Scientist: The target is a DUF6471 domain-containing protein from Pseudomonadota: MNEQTWNQRATNLLKSQMVLAGMSYEELIQRLAAIGVDESYKGIANKINRGTFSFVFFMQCMKALGVNEIRL

The starting antibody Fv, with heavy (HC) and light (LC) chains each numbered sequentially, is: VH: EVQLVQSGAEVKKPGASVKVSCKASGYSFTRNFMHWVRQAPGQGLEWIGGISIEMDAAVYRRKFQGRVTMTADTSTSTVYMELSSLRSEDTAVYYCARTVNRPSYLVWGQGTLVTVSS VL: DVQVTQSPSSLSASVGDRVTITCRSSQSLLYTNGKNGLSWYLHKPGKAPQLLIYEASNRASGVPDRFSGSGSGTDFTLTISSLQPEDFATYYCMQSREDPLTFGQGTKVEIK

Predicted complex (target, then binder):
């Protein structure tokens, strides 16, 4: 499996959590700001779509979603 | 208040495809998360998948992967679910439903009966 | 997949009875903010399912206060304090904590 495929898996994992939670980009940005993480709408959409976001960013998103457990 | 209105009943032969529509009325269509759930006669409710219009992303239940496609048309505020390679066990009432914020819960359309018969 | 099991599968009751339906999840449905990804629906043939309870215990708008939900984690209860004629229906719980969304098998409430 190449790097592009793994990047898509990362994107899909994060997006699936957002679909399940019903969380928009705007709401995610608001919740990230509440924990000290600044993101713009275009910046967050691009970062998520690329699938190269850091694990720290993923953890921040899970915090914003209130998720402490995910199944791979 | 968002209201969901689905297309009418369909009768299909095995092996065909069906495309059910779900028109949302209300603002913020692109930020809606739309799900499809079905109920076969005498059975419980079964989630098929969901779509985010904003993220252009769909998540399908594994058993439907490869047979189901969910799409959206923002100009008409309509979501579609297409199920291919129909079998008699696909006979069911198909519901669209939107989610509301965390934790997700569903607000449902009126349902669309799809009958698959030889 | 998270299994959600309802009990009982059916029951017979009279108008005015107190009805209790339980929903047990194979995994915790609790989020870190203290909310549970568990909701209850009323379903009558030919009608859309109707949301009754969200986040385990919050009554949806327009739902009579005879309906209440309780529980957290893996064990949840829907209570109808005084059954009315319009409450004869099938009731479902749904978990929304994990993909895929899963429903209980349903509880049919019938007139005695």
């Amino acid at each position: 499996m190449n790097e592009q495929t793994w990047n898509q898996r990362a994107t899909n994992l994060l997006k699936s959590q957002m679909v399940l939670a019903g969380m928009s980009y705007e709401e995610l940005i608001q919740r990230l700001a509440a924990i000290g993480v600044d993101e713009s709408y275009k910046g967050i959409a691009n970062k998520i779509n690329r699938g190269t976001f850091s694990f720290v960013f993923f953890m921040q998103c899970m915090k914003a979603l209130g998720v402490n457990e995910i199944r791979l | 208040e968002v209201q969901l209105v689905q297309s009418g009943a369909e009768v299909k032969k095995p092996g065909a495809s069906v495309k059910v529509s779900c028109k949302a009325s209300g603002y913020s269509f692109t930020r809606n998360f739309m799900h499809w759930v079905r109920q076969a006669p005498g059975q419980g409710l079964e989630w098929i998948g969901g779509i985010s219009i904003e993220m252009d992303a769909a998540v399908y239940r594994r058993k439907f992967q490869g047979r189901v496609t969910m799409t959206a048309d923002t100009s008409t505020s309509t979501v579609y679910m297409e199920l291919s390679s129909l079998r008699s066990e696909d006979t069911a009432v198909y519901y669209c439903a939107r989610t509301v914020n965390r934790p997700s819960y569903l607000v449902w359309g009126q349902g669309t009966l799809v009958t698959v018969s030889s | 997949d998270v299994q959600v099991t309802q009990s009982p599968s059916s029951l017979s009751a009279s108008v005015g009875d107190r009805v209790t339906i339980t929903c047990r999840s194979s995994q915790s449905l609790l989020y870190t903010n203290g909310k549970n990804g568990l909701s209850w629906y009323l379903h009558k043939p030919g009608k859309a399912p109707q949301l009754l309870i969200y986040e385990a215990s919050n009554r949806a708008s327009g739902v009579p206060d005879r309906f209440s939900g309780s529980g957290s984690g893996t064990d949840f209860t829907l209570t109808i304090s005084s059954l009315q004629p319009e409450d004869f229906a099938t009731y479902y719980c749904m978990q929304s904590r994990e993909d895929p969304l899963t429903f209980g098998q349903g509880t049919k409430v019938e007139i005695k």

Colleague: Every structure and binding effect here is computed, not measured.

Scientist: HC S52 grazes target V19. Does HC S52R leave the predicted affinity intact?

Colleague: No, predicted affinity drops, so the starting design remains our baseline. No reliable pose emerges, but arginine may be too large for this spot.

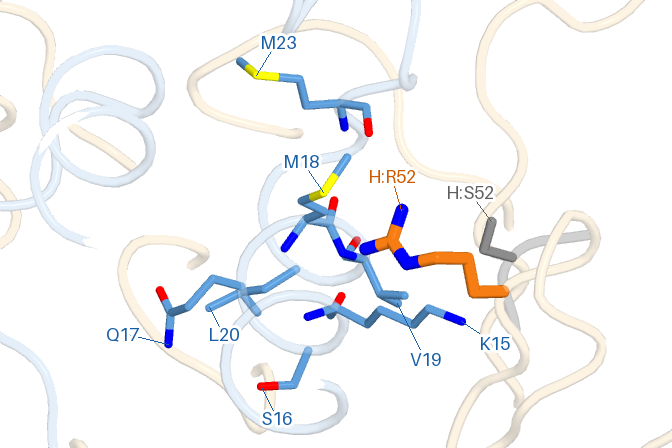
HC S52R is overlaid on the baseline pose near target K15 and V19, with the old side chain gray, the new one orange and target residues blue. Dashes in these pictures mark polar contacts in a single prediction; the discussion ignores those that don't recur across predictions.

Scientist: HC R31 packs against target E26 and forms a salt bridge with it, while LC S96 brushes target L20. Is HC R31G + LC S96M favourable?

Colleague: It is predicted to be unfavourable, and we keep the baseline. The binding geometry is uncertain. Glycine might loosen the loop or methionine might crowd its neighbours, but this step cannot separate them.

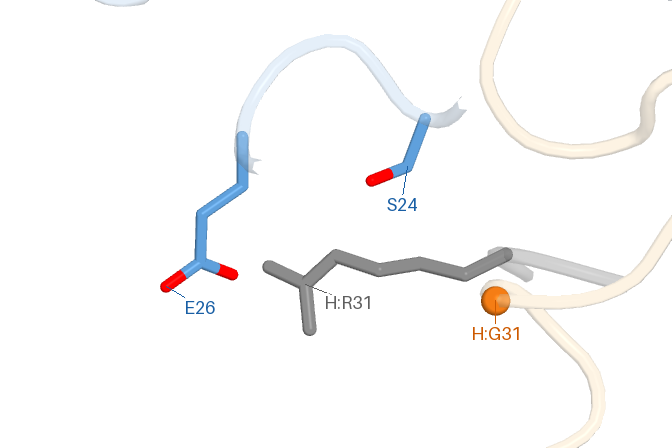
HC R31G is shown with target S24 and E26.

Scientist: LC Y31 lies against target G66 and V67, and HC R31 still pairs with target E26. How does HC R31P + LC Y31F alter the interaction?

Colleague: The modelled interaction is about as strong, so neither is kept. Proline rests on target S24, and phenylalanine retains only target G66. The salt bridge and the tyrosine hydroxyl seem dispensable, at least together.

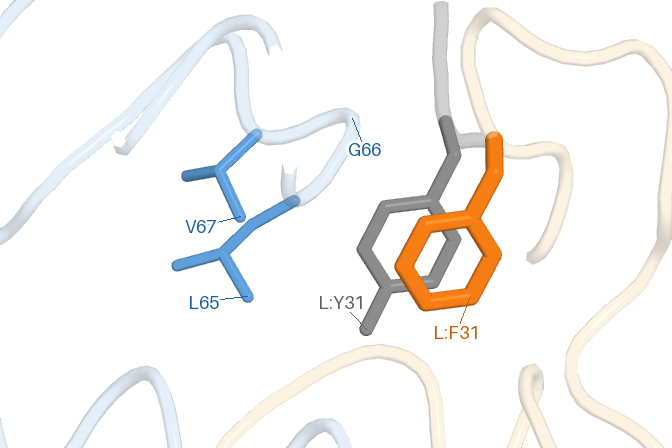
LC Y31F is shown with target L65, G66 and V67.

Scientist: HC F33 covers target V19, G22, M23 and S24. What would you expect from HC F33L?

Colleague: Expect roughly unchanged binding, and the same baseline. Leucine reaches only target V19 and G22, and LC L101 loses its contact with target L20. A smaller hydrophobic side chain apparently covers enough of this patch.

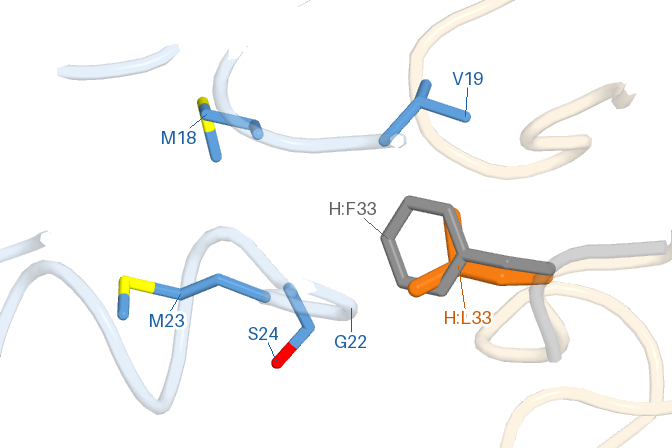
HC F33L is shown with target V19, G22, M23 and S24.

Scientist: HC N101 hydrogen-bonds to target E27. What happens to binding with HC N101R?

Colleague: It is predicted to stay put, so asparagine remains. Arginine finds no lasting contact, despite the acidic residue nearby. The original hydrogen bond probably contributes little.

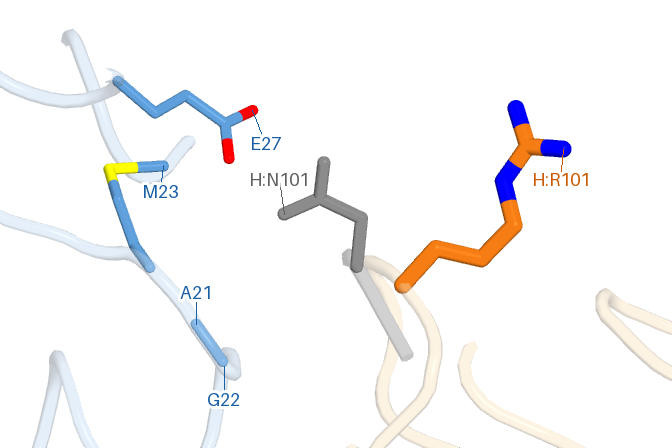
HC N101R is shown with target G22, M23 and E27.

Scientist: LC L101 sits against target L20. Quick check on LC L101F: gain, loss, or wash?

Colleague: A large predicted gain, and this becomes the baseline. Phenylalanine meets the same target L20, which HC V59 now contacts too. The broader ring plausibly fills the space around that leucine, shielding more nonpolar surface from water.

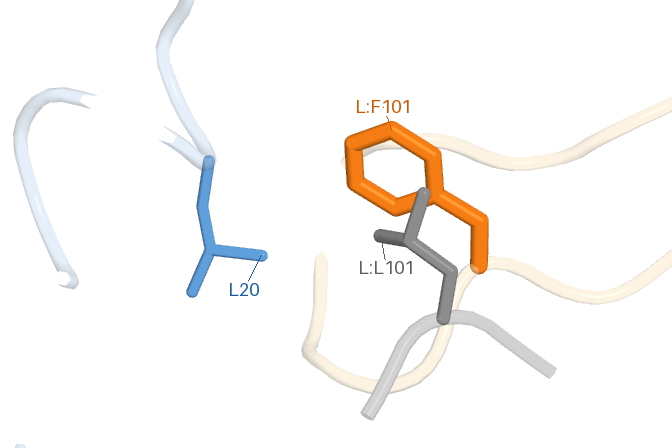
LC L101F is shown with target L20.

Scientist: HC M55 packs against target K15, M18 and Y25, and its backbone hydrogen-bonds to that lysine. Does HC M55L leave affinity intact?

Colleague: Predicted affinity actually increases, so the substitution joins the baseline. Leucine keeps the backbone bond and the packing against target M18 and Y25. Packing against target K15 goes, as does a bond from HC E54 to the backbone of target Y25. Those losses don't explain the gain, though a less flexible side chain may be cheaper to hold in place.

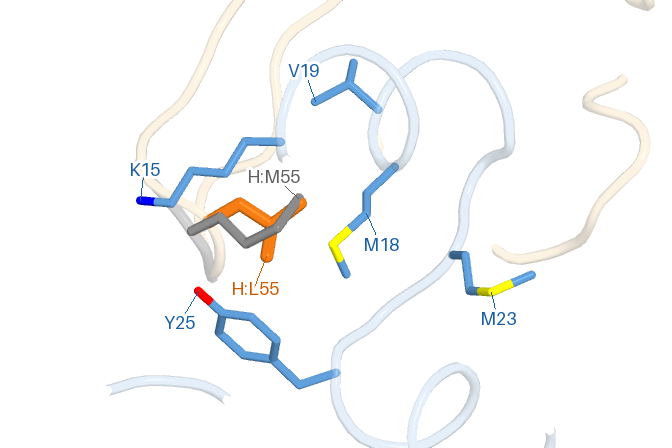
HC M55L is shown with target K15, M18 and Y25.

Scientist: HC A57 rests against target K15. Is HC A57D a favourable change?

Colleague: No, it is predicted to be strongly unfavourable, and alanine stays. Aspartate still touches target K15 but forms no salt bridge. It probably pays for shedding water without gaining a well-placed partner for its charge.

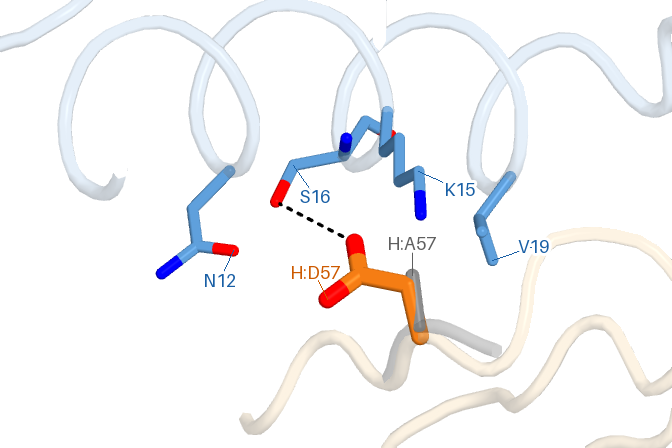
HC A57D is shown with target N12, K15, S16 and V19.

Scientist: In this baseline, HC R31 has its salt bridge to target E26. How does HC R31H alter the interaction?

Colleague: Its computed strength is essentially unaltered, so we retain arginine. Histidine makes no persistent target contact, which again suggests that this salt bridge adds little.

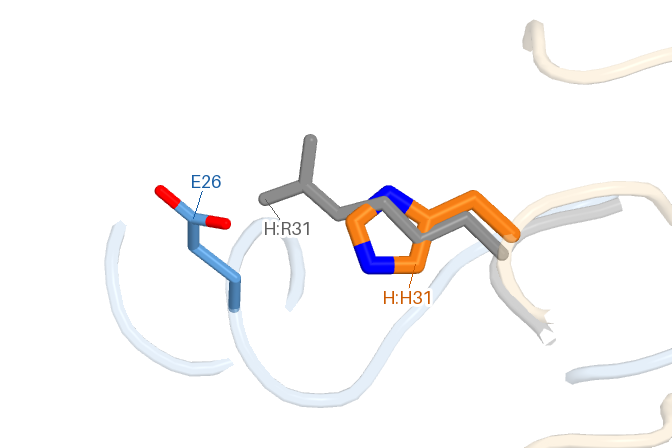
HC R31H is shown with target E26.

Scientist: HC L55 contacts target M18 and Y25 and bonds through its backbone to target K15. HC S104 hydrogen-bonds to the backbone of target L20. What would you expect from HC L55Y + HC S104I?

Colleague: Expect about the same binding, so neither carries forward. Tyrosine keeps leucine's contacts, adds packing against target K15 and V19, and bonds to the backbone of target M18, V19 and M23. Isoleucine trades serine's bond for packing against target A21 and G22. HC E54 regains its bond to the backbone of target Y25, while LC Y31 leaves target G66. The new bonds may merely replace bonds to water, or the two substitutions may offset each other.

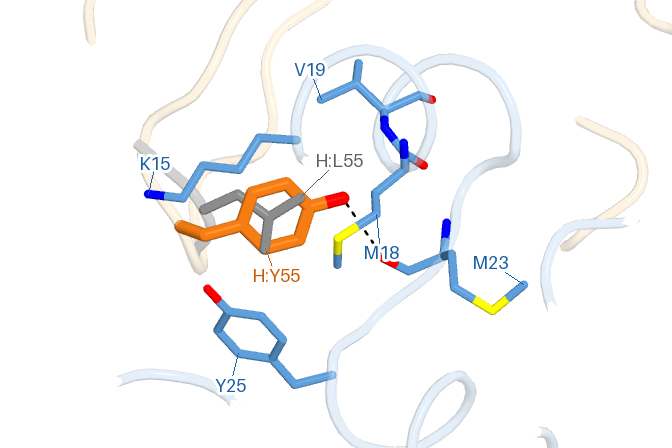
HC L55Y is shown with target K15, M18, V19, M23 and Y25.

Scientist: Back at HC R31, the partner of target E26, what happens with HC R31K?

Colleague: Predicted binding stays put, as does the baseline. Lysine keeps the charge but only skims target E26. Together with histidine and proline, it suggests a tolerant position.

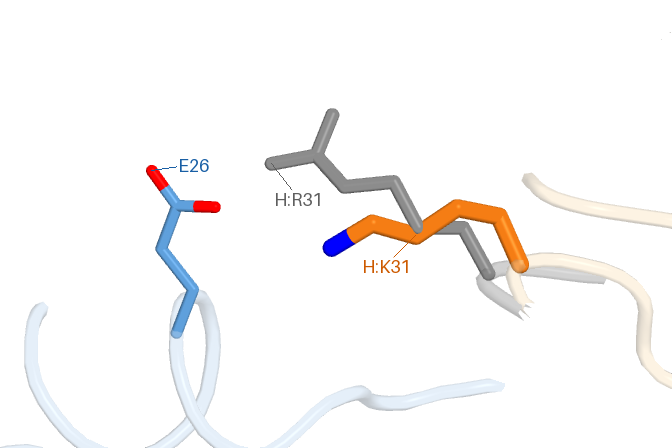
HC R31K is shown with target E26.

Scientist: LC F101 presses against target L20. Is LC F101I a gain, a loss, or a wash?

Colleague: A large predicted loss, so phenylalanine stays. The variant has no trustworthy pose to inspect. Since leucine and isoleucine both fall well short, the ring's size and shape probably matter beyond simple hydrophobicity.

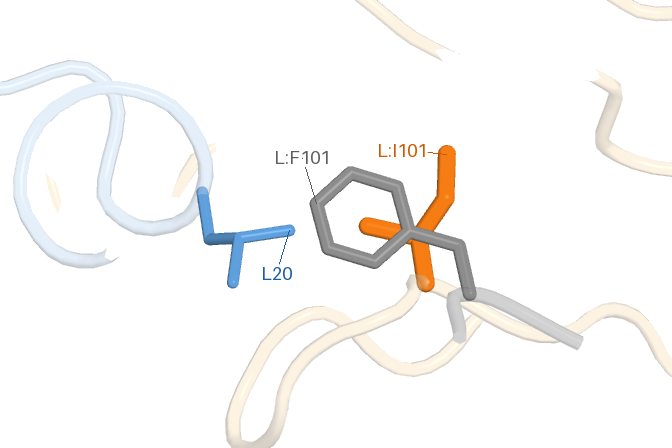
LC F101I is overlaid on the baseline pose beside target L20.

Scientist: HC S52 has only its light contact with target V19. Does HC S52L leave affinity intact?

Colleague: No, predicted affinity drops sharply, and we keep serine. The complex cannot be placed with confidence. Both a charged and a nonpolar larger residue fare worse, which suggests limited room or a role for the hydroxyl in shaping the loop.

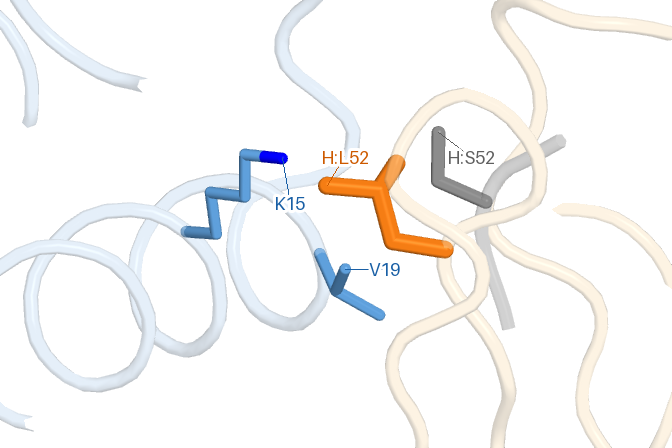
HC S52L is overlaid on the baseline pose beside target K15 and V19.

Scientist: HC E54 lies against target Y25 and Y41 and hydrogen-bonds to the latter. Is HC E54W favourable?

Colleague: No, the prediction is very unfavourable, and the baseline holds. There is no dependable pose. Tryptophan cannot accept a hydrogen bond as glutamate does, and its bulk may not fit beside the two tyrosines.

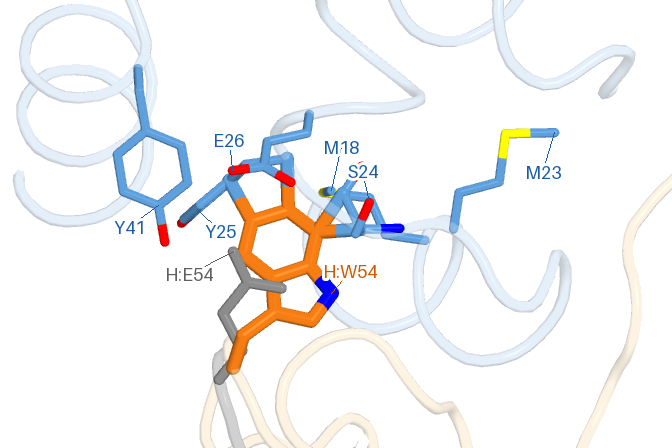
HC E54W is shown with target S24, Y25 and Y41.

Scientist: HC S104 bonds to the backbone of target L20. How does HC S104T alter the interaction?

Colleague: Its modelled strength hardly changes, so serine remains. Threonine loses that bond and just brushes target L20 and G22, while HC E54 recovers its bond to the backbone of target Y25. Serine's bond appears minor or easily compensated.

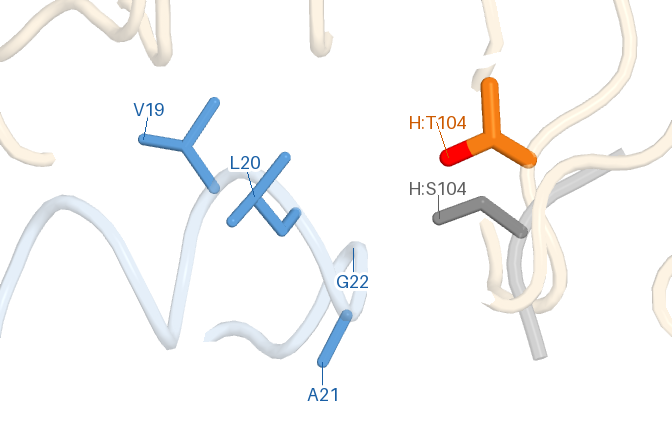
HC S104T is shown with target L20, A21 and G22.

Scientist: HC V100 grazes target G22 and E27, and LC N33 only just reaches target R31. What would you expect from HC V100E + LC N33E?

Colleague: Expect stronger binding, and both enter the baseline. LC E33 forms a salt bridge with target R31, whereas HC E100 merely skims target G22. Packing is lost between HC E54 and target Y41 and between HC R102 and target A21, along with the HC S104 bond to target L20. The new charge pair is a plausible cause, but this step isolates neither substitution.

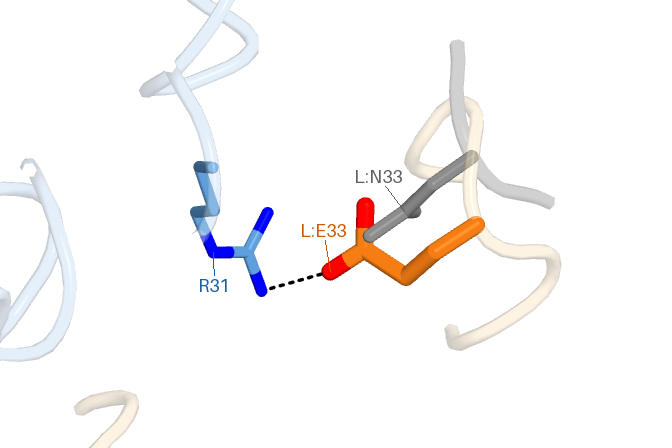
LC N33E is shown with target R31.

Scientist: HC L55 still contacts target M18 and Y25, with its backbone bond to target K15. What happens with HC L55P?

Colleague: Binding is predicted to stay level, so leucine is retained. Proline loses the hydrogen bond but packs against all three residues. HC E54 regains its packing against target Y41, and HC R102 loses contact with target M23. Nonpolar contact may make up for the missing bond.

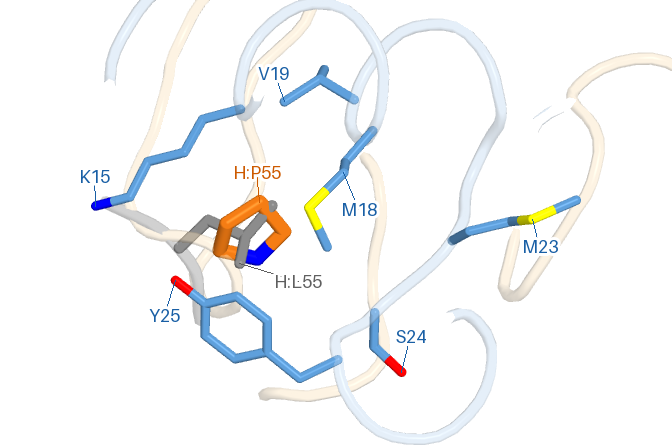
HC L55P is shown with target K15, M18 and Y25.

Scientist: HC E100 makes only glancing contact with target G22. HC E100L: gain, loss, or wash?

Colleague: A predicted wash, and glutamate stays. Leucine lightly touches target G22 and E27. Charge seems unimportant here, which points to LC N33E as the likelier source of the pair's earlier gain.

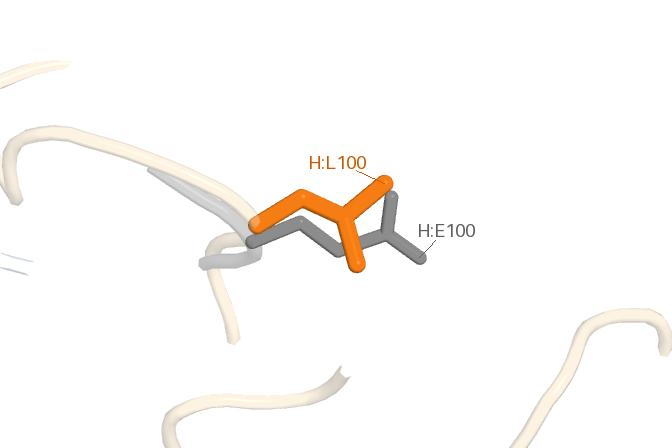
HC E100L is shown with no target residue close enough to be drawn.

Scientist: Which design comes out best overall?

Colleague: The one carrying HC M55L + HC V100E + LC N33E + LC L101F. It is predicted to bind far better than the starting design, with a confidently modelled interface. Its sequence is: VH: EVQLVQSGAEVKKPGASVKVSCKASGYSFTRNFMHWVRQAPGQGLEWIGGISIELDAAVYRRKFQGRVTMTADTSTSTVYMELSSLRSEDTAVYYCARTENRPSYLVWGQGTLVTVSS VL: DVQVTQSPSSLSASVGDRVTITCRSSQSLLYTEGKNGLSWYLHKPGKAPQLLIYEASNRASGVPDRFSGSGSGTDFTLTISSLQPEDFATYYCMQSREDPFTFGQGTKVEIK

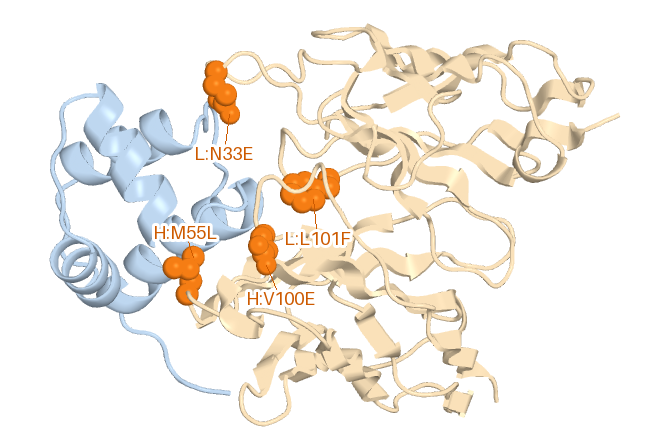
The whole final complex is shown with the target pale blue, the binder pale orange and the side chains that differ from the start as orange spheres.

Scientist: What does this target want from a binder?

Colleague: The predictions favour close nonpolar packing along the target helix that carries M18, V19 and L20. The clearest preference is for phenylalanine at LC 101, which surrounds target L20 together with HC W47, HC V59 and LC D99. HC F33 covers target V19, G22 and M23, though leucine does about as well there. Leucine at HC 55 suits target M18 and Y25 better than methionine, and proline is tolerated.

Around that core, they favour glutamate at HC 54 to hydrogen-bond with target Y41, and probably glutamate at LC 33 to pair with target R31. HC R102 and LC R97 bond to the target backbone at A21 and G66 respectively, though their importance is untested. HC 31, 100, 101 and 104 each accept some change with little predicted effect.

The predictions argue against bulky residues at HC 52, tryptophan at HC 54, aspartate in place of the small HC A57, and leucine or isoleucine at LC 101. They favour side chains that fit their site, since extra contacts or a nearby opposite charge do not by themselves improve modelled binding.